# Designing a nanobody against an Impact N-terminal domain-containing protein

The target is an Impact N-terminal domain-containing protein from Flavobacteriales.

Target sequence: MHQQEAIHTDNFRTIYTTGEGLYKEKGSKFIGYAFPANTVEEAMEHVNALKVKYHDARHYCFAYRINPTQPQVRANDDGEPSNSAGMPIYNQLLSADLWNVIVVVVRYFGGTKLGVSGLINAYKEGAVESLKDVKIETEYLTEEVEIEFDYPLMNDVMRLIKELEVSIIEEKMGISAGYILGIRKSNHTLLMKRLEQIHGVKIHKNIS

Starting nanobody, numbered sequentially: EVQLVESGGGLVQAGGSLRLSCVASGITISRRFMAWYRQPPGNERDWVATIFRDDLDYADSVKGRFTVSRDNAKNTLYLQMNSLEPEDTATYYCWDESEDIWGQGTLVTVSS

A model of the two together, with the target as the first chain:
């Protein structure tokens, strides 16, 4: 498995729902599952759950691409010939440009050998089918900024929040107004510049 | 000991029907990945039909004419063969994937 480079943008493609698909060839079955997973532990829990569900299957081959800023990637053949299962699955994650996804293909052997090229194609198709109807969505990398300001500045601050599509993560209202803001990583510098233009806004924490 | 025993083969005229049975012992067939194969005289064993849980699959040559099913109470796998053709002449075998075990086979001869 080649080392995957971290993304340099503030967004990536992912899924939030499970996909399931099936590819059949010469009596064999390749049952594909696509799962969202934010950690390797979470991904492997899915593999283990499928081993319980399909406890009589021959192979539980998988690949994942997790954590686009600090990549953790794997392709596993689970007893199939080298690079005949895990890599074909992994290549589908690359082709779809997906992060925080594991695809598992469970195989039942149909009594007729497929050969290495047939296995490569079957695992590819199992992965393709698992992703076929799943909605791919864009996720944004965000940073947190904590601010504090006197209440007369509220209209100016809220106008800026709306203009830059800033999220309010937490309100800390007291003698003065306090907020923990969430902002897309690519808009962080602009937000900081605009906040500095509002006299009297204190910035406490700007790294998440 | 795990055993699969096929029965129900015989001589039938073209257009006729037969039902093959595969009685299993030593395993419970419920929800298992099992299949029917056939070996025409002088040829290699060909896949016919597969059953896995509620999923059924058929070779193109038999689709619409053959039906695989199972009776869990009798621990028996069936192959209902309708509209038989001389090309269906073969020894029919049932097979269990997990144990990788075959029955002895049952001969089906379809006369023209």
């Amino acid at each position: 498995m080649h080392q995957q480079e971290a993304i340099h943008t503030d967004n990536f493609r992912t899924i939030y729902t499970t996909g399931e698909g099936l590819y059949k060839e010469k009596g064999s079955k390749f049952i594909g599952y696509a799962f969202p997973a934010n950690t390797v532990e979470e991904a492997m829990e899915h593999v283990n759950a499928l081993k319980v569900k399909y406890h009589d299957a021959r192979h539980y081959c998988f690949a994942y691409r997790i954590n686009p800023t600090q990549p953790q990637v794997r392709a596993n053949d689970d007893g199939e010939p080298s690079n005949s299962a895990g890599m074909p699955i992994y290549n589908q994650l690359l082709s779809a440009d997906l992060w925080n996804v594991i695809v598992v293909v469970v195989r039942y052997f149909g009594g007729t050998k497929l050969g290495v090229s047939g296995l490569i194609n079957a695992y590819k198709e199992g992965a393709v089918e698992s992703l076929k109807d799943v909605k791919i969505e864009t996720e944004y990398l965000t940073e947190e900024v904590e601010i504090e300001f006197d209440y007369p500045l509220m209209n100016d601050v809220m106008r800026l929040i709306k203009e830059l599509e800033v999220s309010i993560i937490e309100e800390k209202m007291g003698i003065s107004a306090g907020y923990i803001l969430g902002i897309r990583k690519s808009n962080h510098t602009l937000l900081m510049k605009r906040l500095e233009q509002i006299h009297g806004v204190k910035i406490h924490k700007n790294i998440s | 000991e795990v055993q699969l025993v096929e029965s129900g083969g015989g001589l039938v005229q073209a257009g006729g029907s037969l039902r093959l049975s595969c009685v299993a012992s030593g395993i419970t067939i419920s929800r298992r990945f099992m299949a029917w194969y056939r070996q025409p005289p002088g040829n290699e064993r060909d896949w016919v039909a597969t059953i896995f849980r509620d999923d059924l699959d058929y070779a193109d040559s038999v689709k619409g004419r053959f039906t695989v099913s199972r009776d869990n109470a009798k621990n028996t796998l069936y192959l209902q063969m309708n509209s038989l053709e001389p090309e269906d002449t073969a020894t029919y075998y049932c097979w269990d994937e997990s144990e990788d075990i075959w029955g002895q086979g049952t001969l089906v001869t379809v006369s023209s």

Every structure and binding outcome here is a computed prediction, and nothing has been measured.

## Variant 1

Q: Binder Arg53 (CDR2) hydrogen-bonds to the backbone of target Lys53. Binder Glu97 (CDR3) salt-bridges target Arg58 and touches target Phe109, hydrogen-bonding to its backbone. Is p.Arg53Tyr/p.Glu97Asp good or bad for binding?

A: Bad, by prediction, so the starting sequence remains the parent. No reliable binding mode emerges. Either edit could disturb those polar contacts.

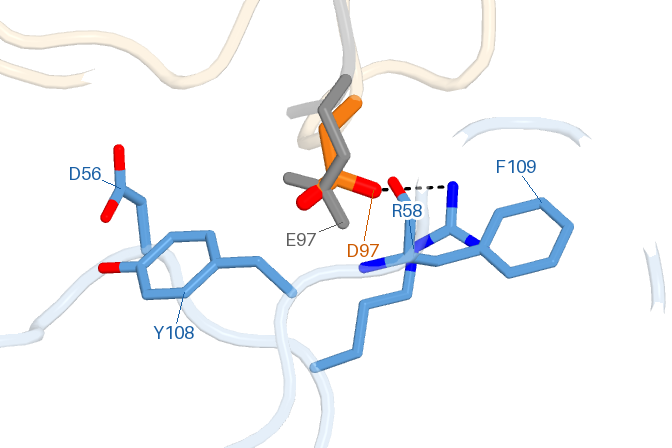
The p.Glu97Asp edit near target Arg58 and Phe109, with the old side chain gray, the new one orange and target residues blue. The close-ups each come from a single predicted structure, whose polar contacts are dashed; the text follows the consensus of the predictions, so the two can differ.

## Variant 2

Q: Binder Phe33 (CDR1) rests against target Lys29 and Tyr108, while in CDR3 Ser98 grazes target Asp56 and Asp100 grazes target Arg58. True or false: p.Phe33Leu/p.Ser98Val/p.Asp100Ile would outperform the parent sequence.

A: True, it is predicted to bind better, and it becomes the parent. Leu33 keeps the Tyr108 contact, Val98 makes a backbone hydrogen bond to Arg58, and Ile100 lies against that arginine. Binder Tyr37 gains hydrogen bonds to target Thr112, and binder Asp57 a salt bridge to target Lys29. A closer CDR3 fit may help, though no single edit can be credited.

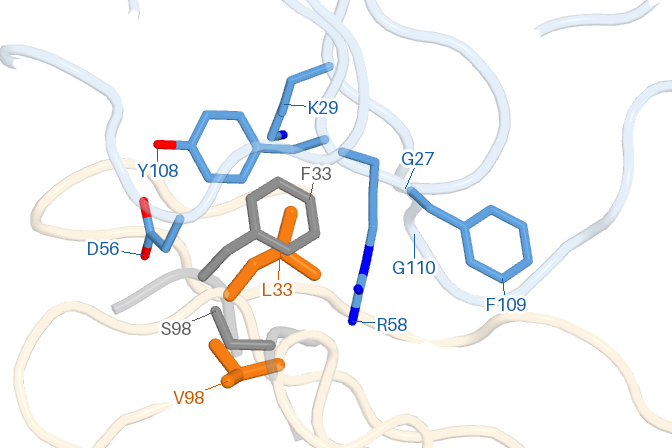
The p.Phe33Leu/p.Ser98Val edits with target Lys29, Asp56, Arg58 and Tyr108.

## Variant 3

Q: Binder Trp95 (CDR3) covers target Phe109, Gly110 and Gly111. Is p.Trp95Phe a neutral change?

A: No, it is predicted to be detrimental and is dropped. The complex cannot be modelled with confidence. In this sequence, the smaller ring may cover the glycine loop too poorly.

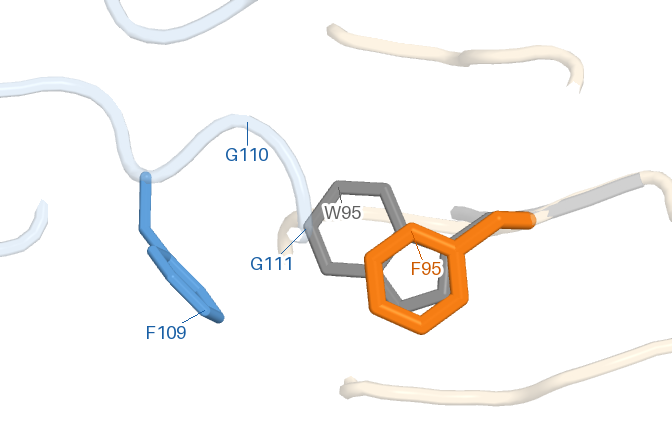
The p.Trp95Phe edit, overlaid on the parent's pose, with target Phe109, Gly110 and Gly111.

## Variant 4

Q: Binder Asp55 (CDR2) forms salt bridges with target Lys24 and Lys29. Does p.Asp55Phe bring about stronger binding?

A: No, predicted binding weakens sharply, and the parent sequence stays. The nanobody finds no convincing placement, probably because a bulky, uncharged ring is a poor partner for two lysines.

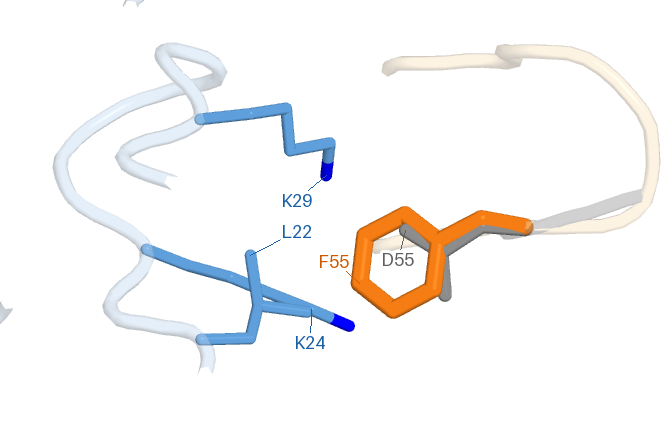
The p.Asp55Phe edit, overlaid on the parent's pose, with target Lys24 and Lys29.

## Variant 5

Q: Binder Glu97 touches target Phe109 and holds target Arg58 by a salt bridge and a backbone hydrogen bond, but sits near the like charge of target Asp56. Binder Glu99 only brushes Arg58. What is the expected affinity change for p.Glu97Asp/p.Glu99Leu?

A: A large predicted increase, making this the parent sequence. Asp97 loses the salt bridge, keeps the backbone bond and hydrogen-bonds to the backbone of target Phe109 and Gly110. Leu99 makes no lasting contact, and binder Asp57 gains a salt bridge to target Lys24. The shorter acid plausibly fits the loop while avoiding Asp56, but removing Glu99's charge may also matter. Asp97 appeared in variant 1 too, so its value seems to depend on the accompanying residues.

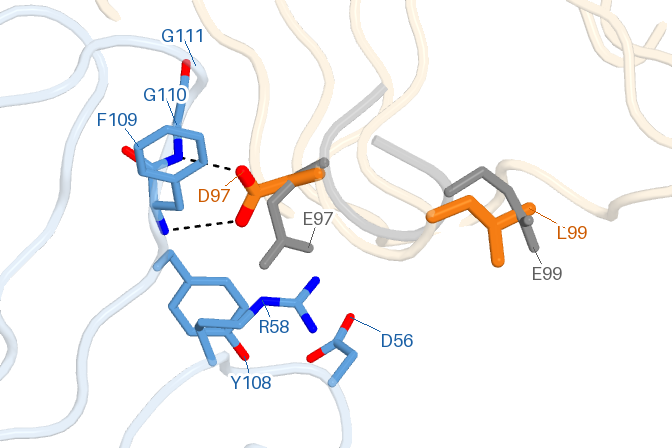
The p.Glu97Asp/p.Glu99Leu edits with target Asp56, Arg58, Phe109 and Gly110.

## Variant 6

Q: Binder Leu33 touches target Lys29 and Tyr108, binder Arg53 meets target Tyr54 and the backbone of target Lys53, and binder Asp57 pairs with target Lys24 and Lys29. Is p.Leu33Phe/p.Arg53His/p.Asp57Glu good or bad for binding?

A: Very bad in the prediction, which yields no dependable complex, so it is discarded. Histidine may lack arginine's reach, or glutamate may misplace the charge. The starting design accommodated Phe33, but the three effects cannot be separated.

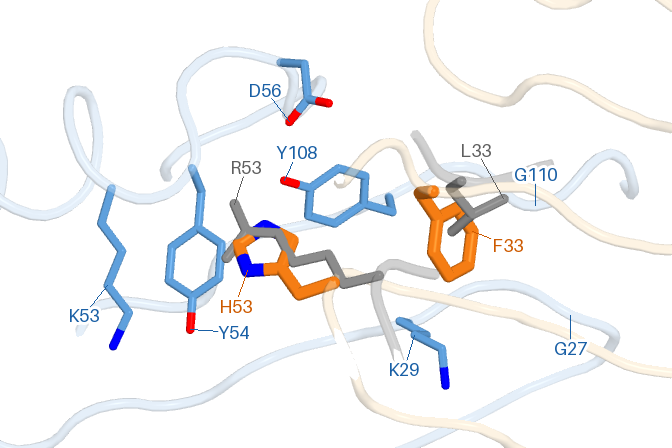
The p.Leu33Phe/p.Arg53His edits with target Lys29, Lys53, Tyr54 and Tyr108.

## Variant 7

Q: Binder Phe52 (CDR2) nestles among target Lys29, Tyr54 and Tyr108, and binder Ile100 leans on target Arg58. True or false: p.Phe52Asn/p.Ile100Ala would outperform the parent sequence.

A: False, it is predicted to underperform badly and is set aside. Its placement is uncertain. Both edits remove nonpolar surface, which likely loosens packing.

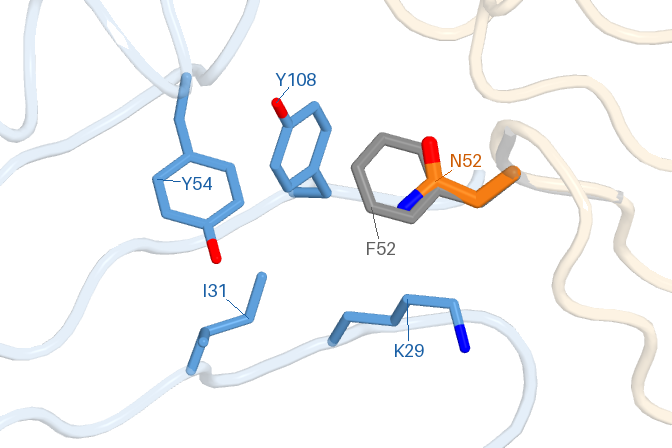
The p.Phe52Asn edit, overlaid on the parent's pose, with target Lys29, Tyr54 and Tyr108.

## Variant 8

Q: Binder Asp57 salt-bridges target Lys24 and Lys29, while binder Ile100 contacts target Arg58. Is p.Asp57Tyr/p.Ile100Tyr neutral for binding?

A: No, it is computed to be strongly detrimental, and the parent sequence stands. No clear binding mode appears. Tyr57 cannot form salt bridges, and either ring might crowd the interface.

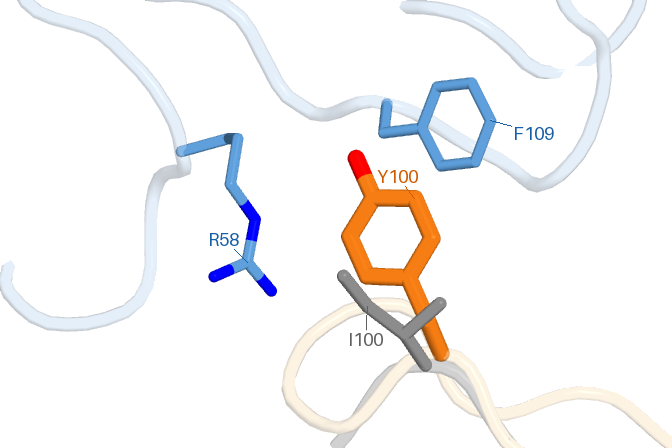
The p.Ile100Tyr edit, overlaid on the parent's pose, with target Arg58 and Phe109.

## Variant 9

Q: Binder Asp55 pairs with target Lys29, Asp57 with target Lys24 and Lys29, and Asp97 hydrogen-bonds to target Arg58, Phe109 and Gly110. Does p.Asp55Tyr/p.Asp57Ser/p.Asp97Glu strengthen binding?

A: No, modelled binding is far weaker, with no trustworthy pose, and none of the edits is kept. The lysines lose both acidic partners, a plausible cause, and the longer Glu97 may add to the cost.

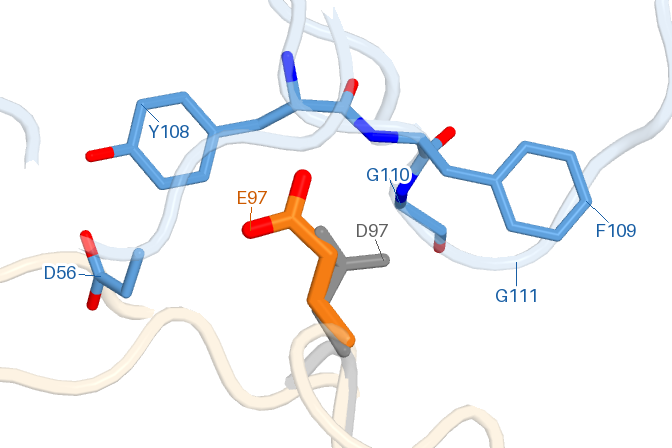
The p.Asp97Glu edit, overlaid on the parent's pose, with target Asp56, Phe109 and Gly110.

## Variant 10

Q: Binder Trp95 still lies over target Phe109, Gly110 and Gly111, now in a parent carrying Asp97 and Leu99. What affinity change is expected for p.Trp95Phe?

A: An increase is predicted, and this becomes the parent sequence. Phe95 keeps all three contacts and binder Ile100 now reaches Phe109, although binder Asp55 loses its salt bridge to target Lys29. The same edit fared worse in variant 3, and only positions 97 and 99 differ. Perhaps Asp97's hold on the loop lets a smaller ring fit well.

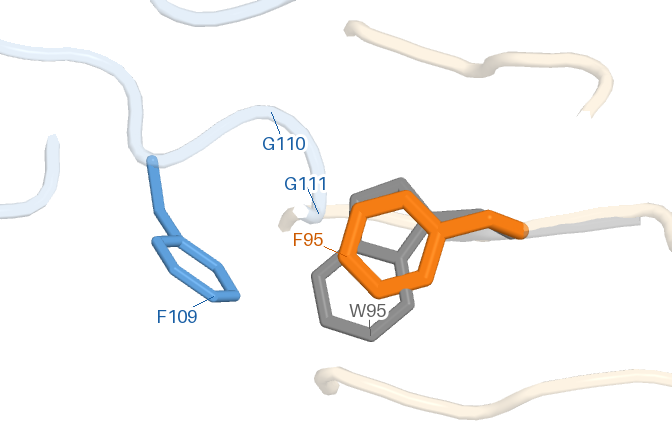
The p.Trp95Phe edit with target Phe109, Gly110 and Gly111.

## Variant 11

Q: Binder Phe95 spans target Phe109 to Gly111, and binder Val98 makes a backbone hydrogen bond to target Arg58. Is p.Phe95Met/p.Val98His good or bad for binding?

A: Decidedly bad, as modelled, so the parent sequence is retained. Met95 touches only Gly110. His98 keeps the Arg58 bond and adds contacts with target Asp56, while binder Asp97 loses its Arg58 bond and touches target Tyr108. Binder Asp55 regains salt bridges to target Lys24 and Lys29. These gains apparently cannot offset the poorer loop coverage and lost bond.

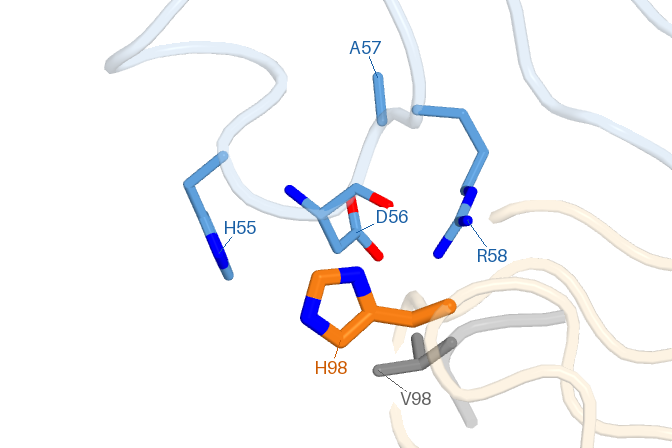
The p.Val98His edit with target Asp56 and Arg58.

## Variant 12

Q: Binder Leu33 and Phe52 both press against target Lys29 and Tyr108. True or false: p.Leu33Ile/p.Phe52Leu would outperform the parent sequence.

A: False, it is expected to fall far behind and is not adopted. The model settles on no firm arrangement. Both residues stay hydrophobic, so shape may be the issue: isoleucine branches closer to the backbone, and leucine is smaller than phenylalanine.

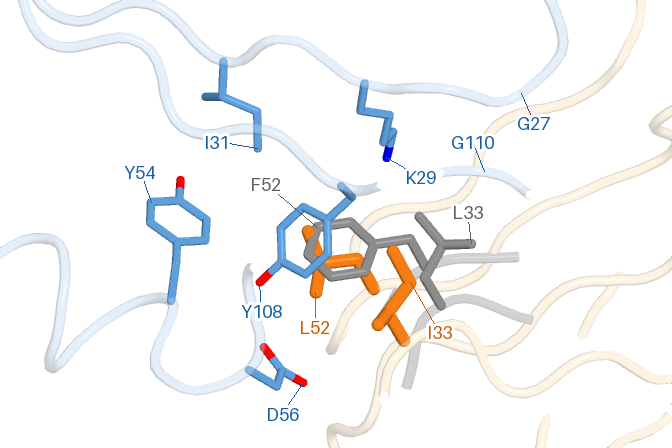
The p.Leu33Ile/p.Phe52Leu edits with target Lys29, Tyr54 and Tyr108.

## Variant 13

Q: Binder Asp97 hydrogen-bonds to target Arg58 and to the backbone of target Phe109 and Gly110. Is p.Asp97Trp a neutral change?

A: No, it is predicted to be highly detrimental and goes no further. The binding geometry is unresolved. Tryptophan has no carboxylate to accept hydrogen bonds and is probably too large here.

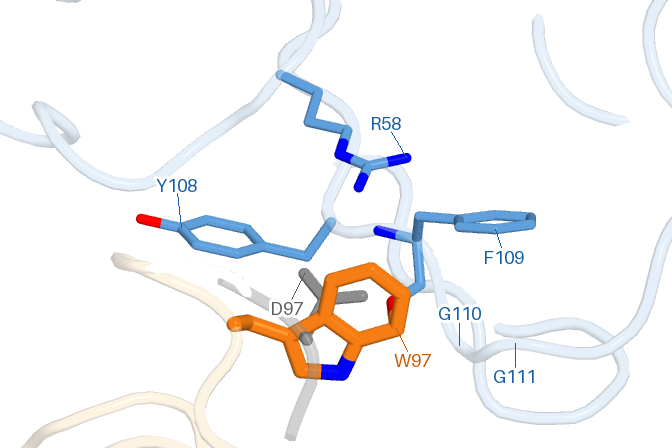
The p.Asp97Trp edit with target Arg58, Phe109 and Gly110.

## Variant 14

Q: Binder Leu33 and Phe52 share the surface of target Lys29 and Tyr108. Does p.Leu33Gln/p.Phe52Val produce stronger binding?

A: No, computed binding drops steeply, leaving the parent sequence in place. No credible complex is obtained. A polar glutamine and a short valine probably pack poorly against the tyrosine ring and the lysine's carbon chain.

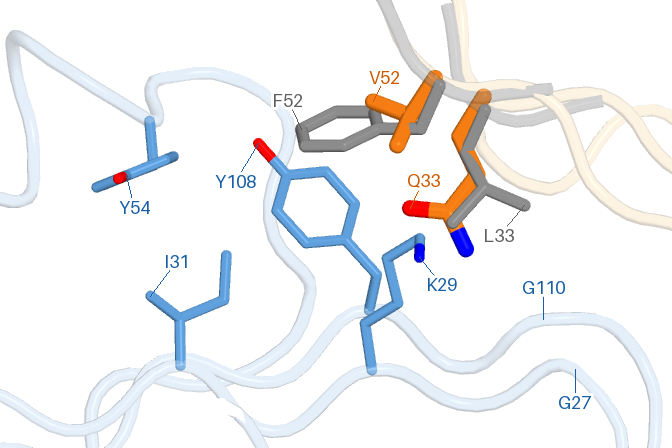
The p.Leu33Gln/p.Phe52Val edits, overlaid on the parent's pose, with target Lys29 and Tyr108.

## Variant 15

Q: Binder Phe52 sits against target Lys29 and Tyr108. What is the expected affinity change for p.Phe52Gly?

A: A large predicted decrease, so Phe52 stays. The nanobody is not placed reliably. Removing the side chain likely leaves a gap and makes CDR2 more flexible.

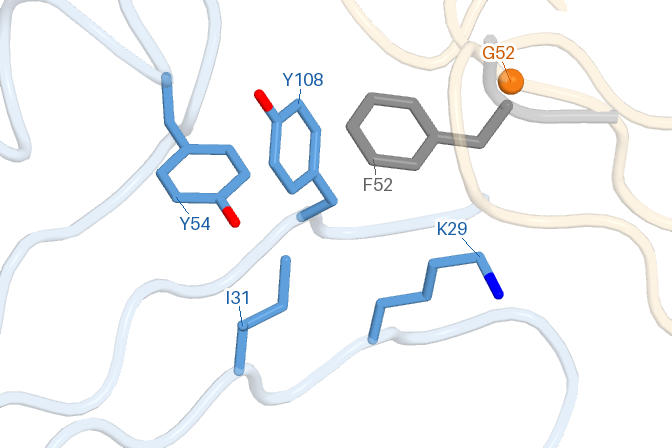
The p.Phe52Gly edit, overlaid on the parent's pose, with target Lys29 and Tyr108.

## Variant 16

Q: Binder Phe95 lies across target Phe109, Gly110 and Gly111. Is p.Phe95Leu good or bad for binding?

A: Very bad, according to the prediction, and Phe95 remains. No well-defined pose results. Glycines leave their backbone exposed, and a flat ring probably covers it better than a branched chain.

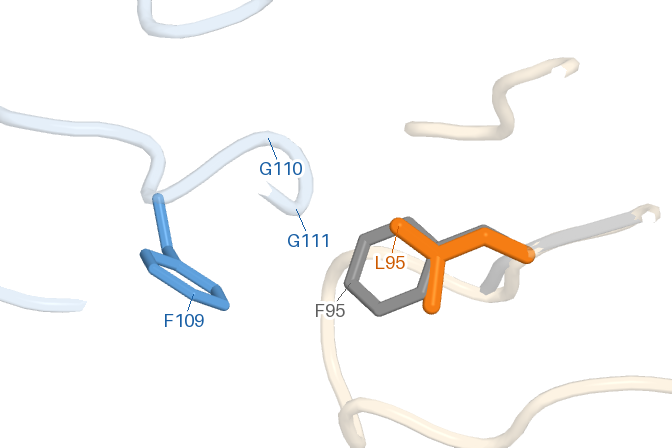
The p.Phe95Leu edit, overlaid on the parent's pose, with target Phe109, Gly110 and Gly111.

## Variant 17

Q: Binder Phe52 contacts target Lys29 and Tyr108. True or false: p.Phe52Leu alone would outperform the parent sequence.

A: False, the two are predicted roughly to tie, and the parent is kept. Leu52 preserves both contacts. Binder Leu33 shifts from target Lys29 to Gly110, and binder Arg53 trades its bond to target Lys53 for a salt bridge with target Asp56 and a hydrogen bond to Tyr108. A sizeable hydrophobic side chain seems sufficient at 52. This points to Ile33, at least alongside Leu52, as the problem in variant 12.

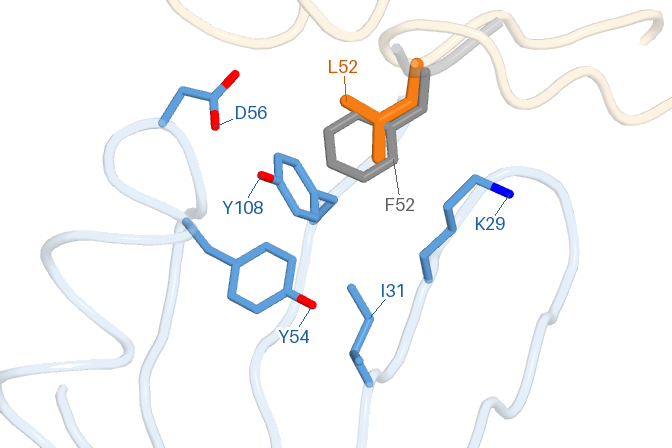
The p.Phe52Leu edit with target Lys29, Asp56 and Tyr108.

## The best design and what the target wants

Variant 10 is the best overall, predicted to bind far better than the start and with a confidently modelled interface. It carries p.Phe33Leu/p.Trp95Phe/p.Glu97Asp/p.Ser98Val/p.Glu99Leu/p.Asp100Ile.

Final sequence: EVQLVESGGGLVQAGGSLRLSCVASGITISRRLMAWYRQPPGNERDWVATIFRDDLDYADSVKGRFTVSRDNAKNTLYLQMNSLEPEDTATYYCFDDVLIIWGQGTLVTVSS

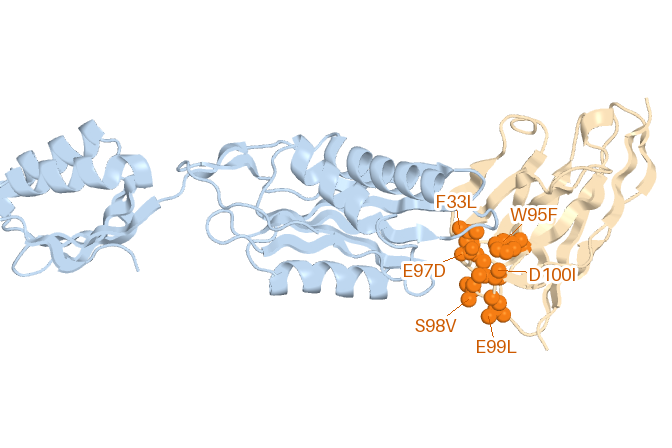
The whole final complex, with the target pale blue, the binder pale orange and side chains that differ from the start as orange spheres.

At the target's Phe109–Thr112 loop, the predictions favor an aromatic ring at binder position 95 and a short acid at 97, with phenylalanine beating tryptophan once Asp97 and Leu99 are present. Val98 and Ile100 engage target Arg58, though neither was tested alone.

Target Lys29 and Tyr108 appear to want hydrophobic partners: leucine at binder position 33, and phenylalanine or leucine at 52. In CDR2, the predictions favor keeping Asp55 and Asp57 near target Lys24 and Lys29, and Arg53, although 53 and 57 changed only alongside other edits. Binder framework residues Tyr37 and Trp102 also meet the glycine loop, and Trp47 rests on target Lys26 and Gly27; none was varied.

The predictions argue against bulky rings at binder positions 55 and 97, leucine at 95 and glycine at 52. Less directly, they disfavor isoleucine or glutamine at 33, small or polar residues at 52, and losing the charge at 57.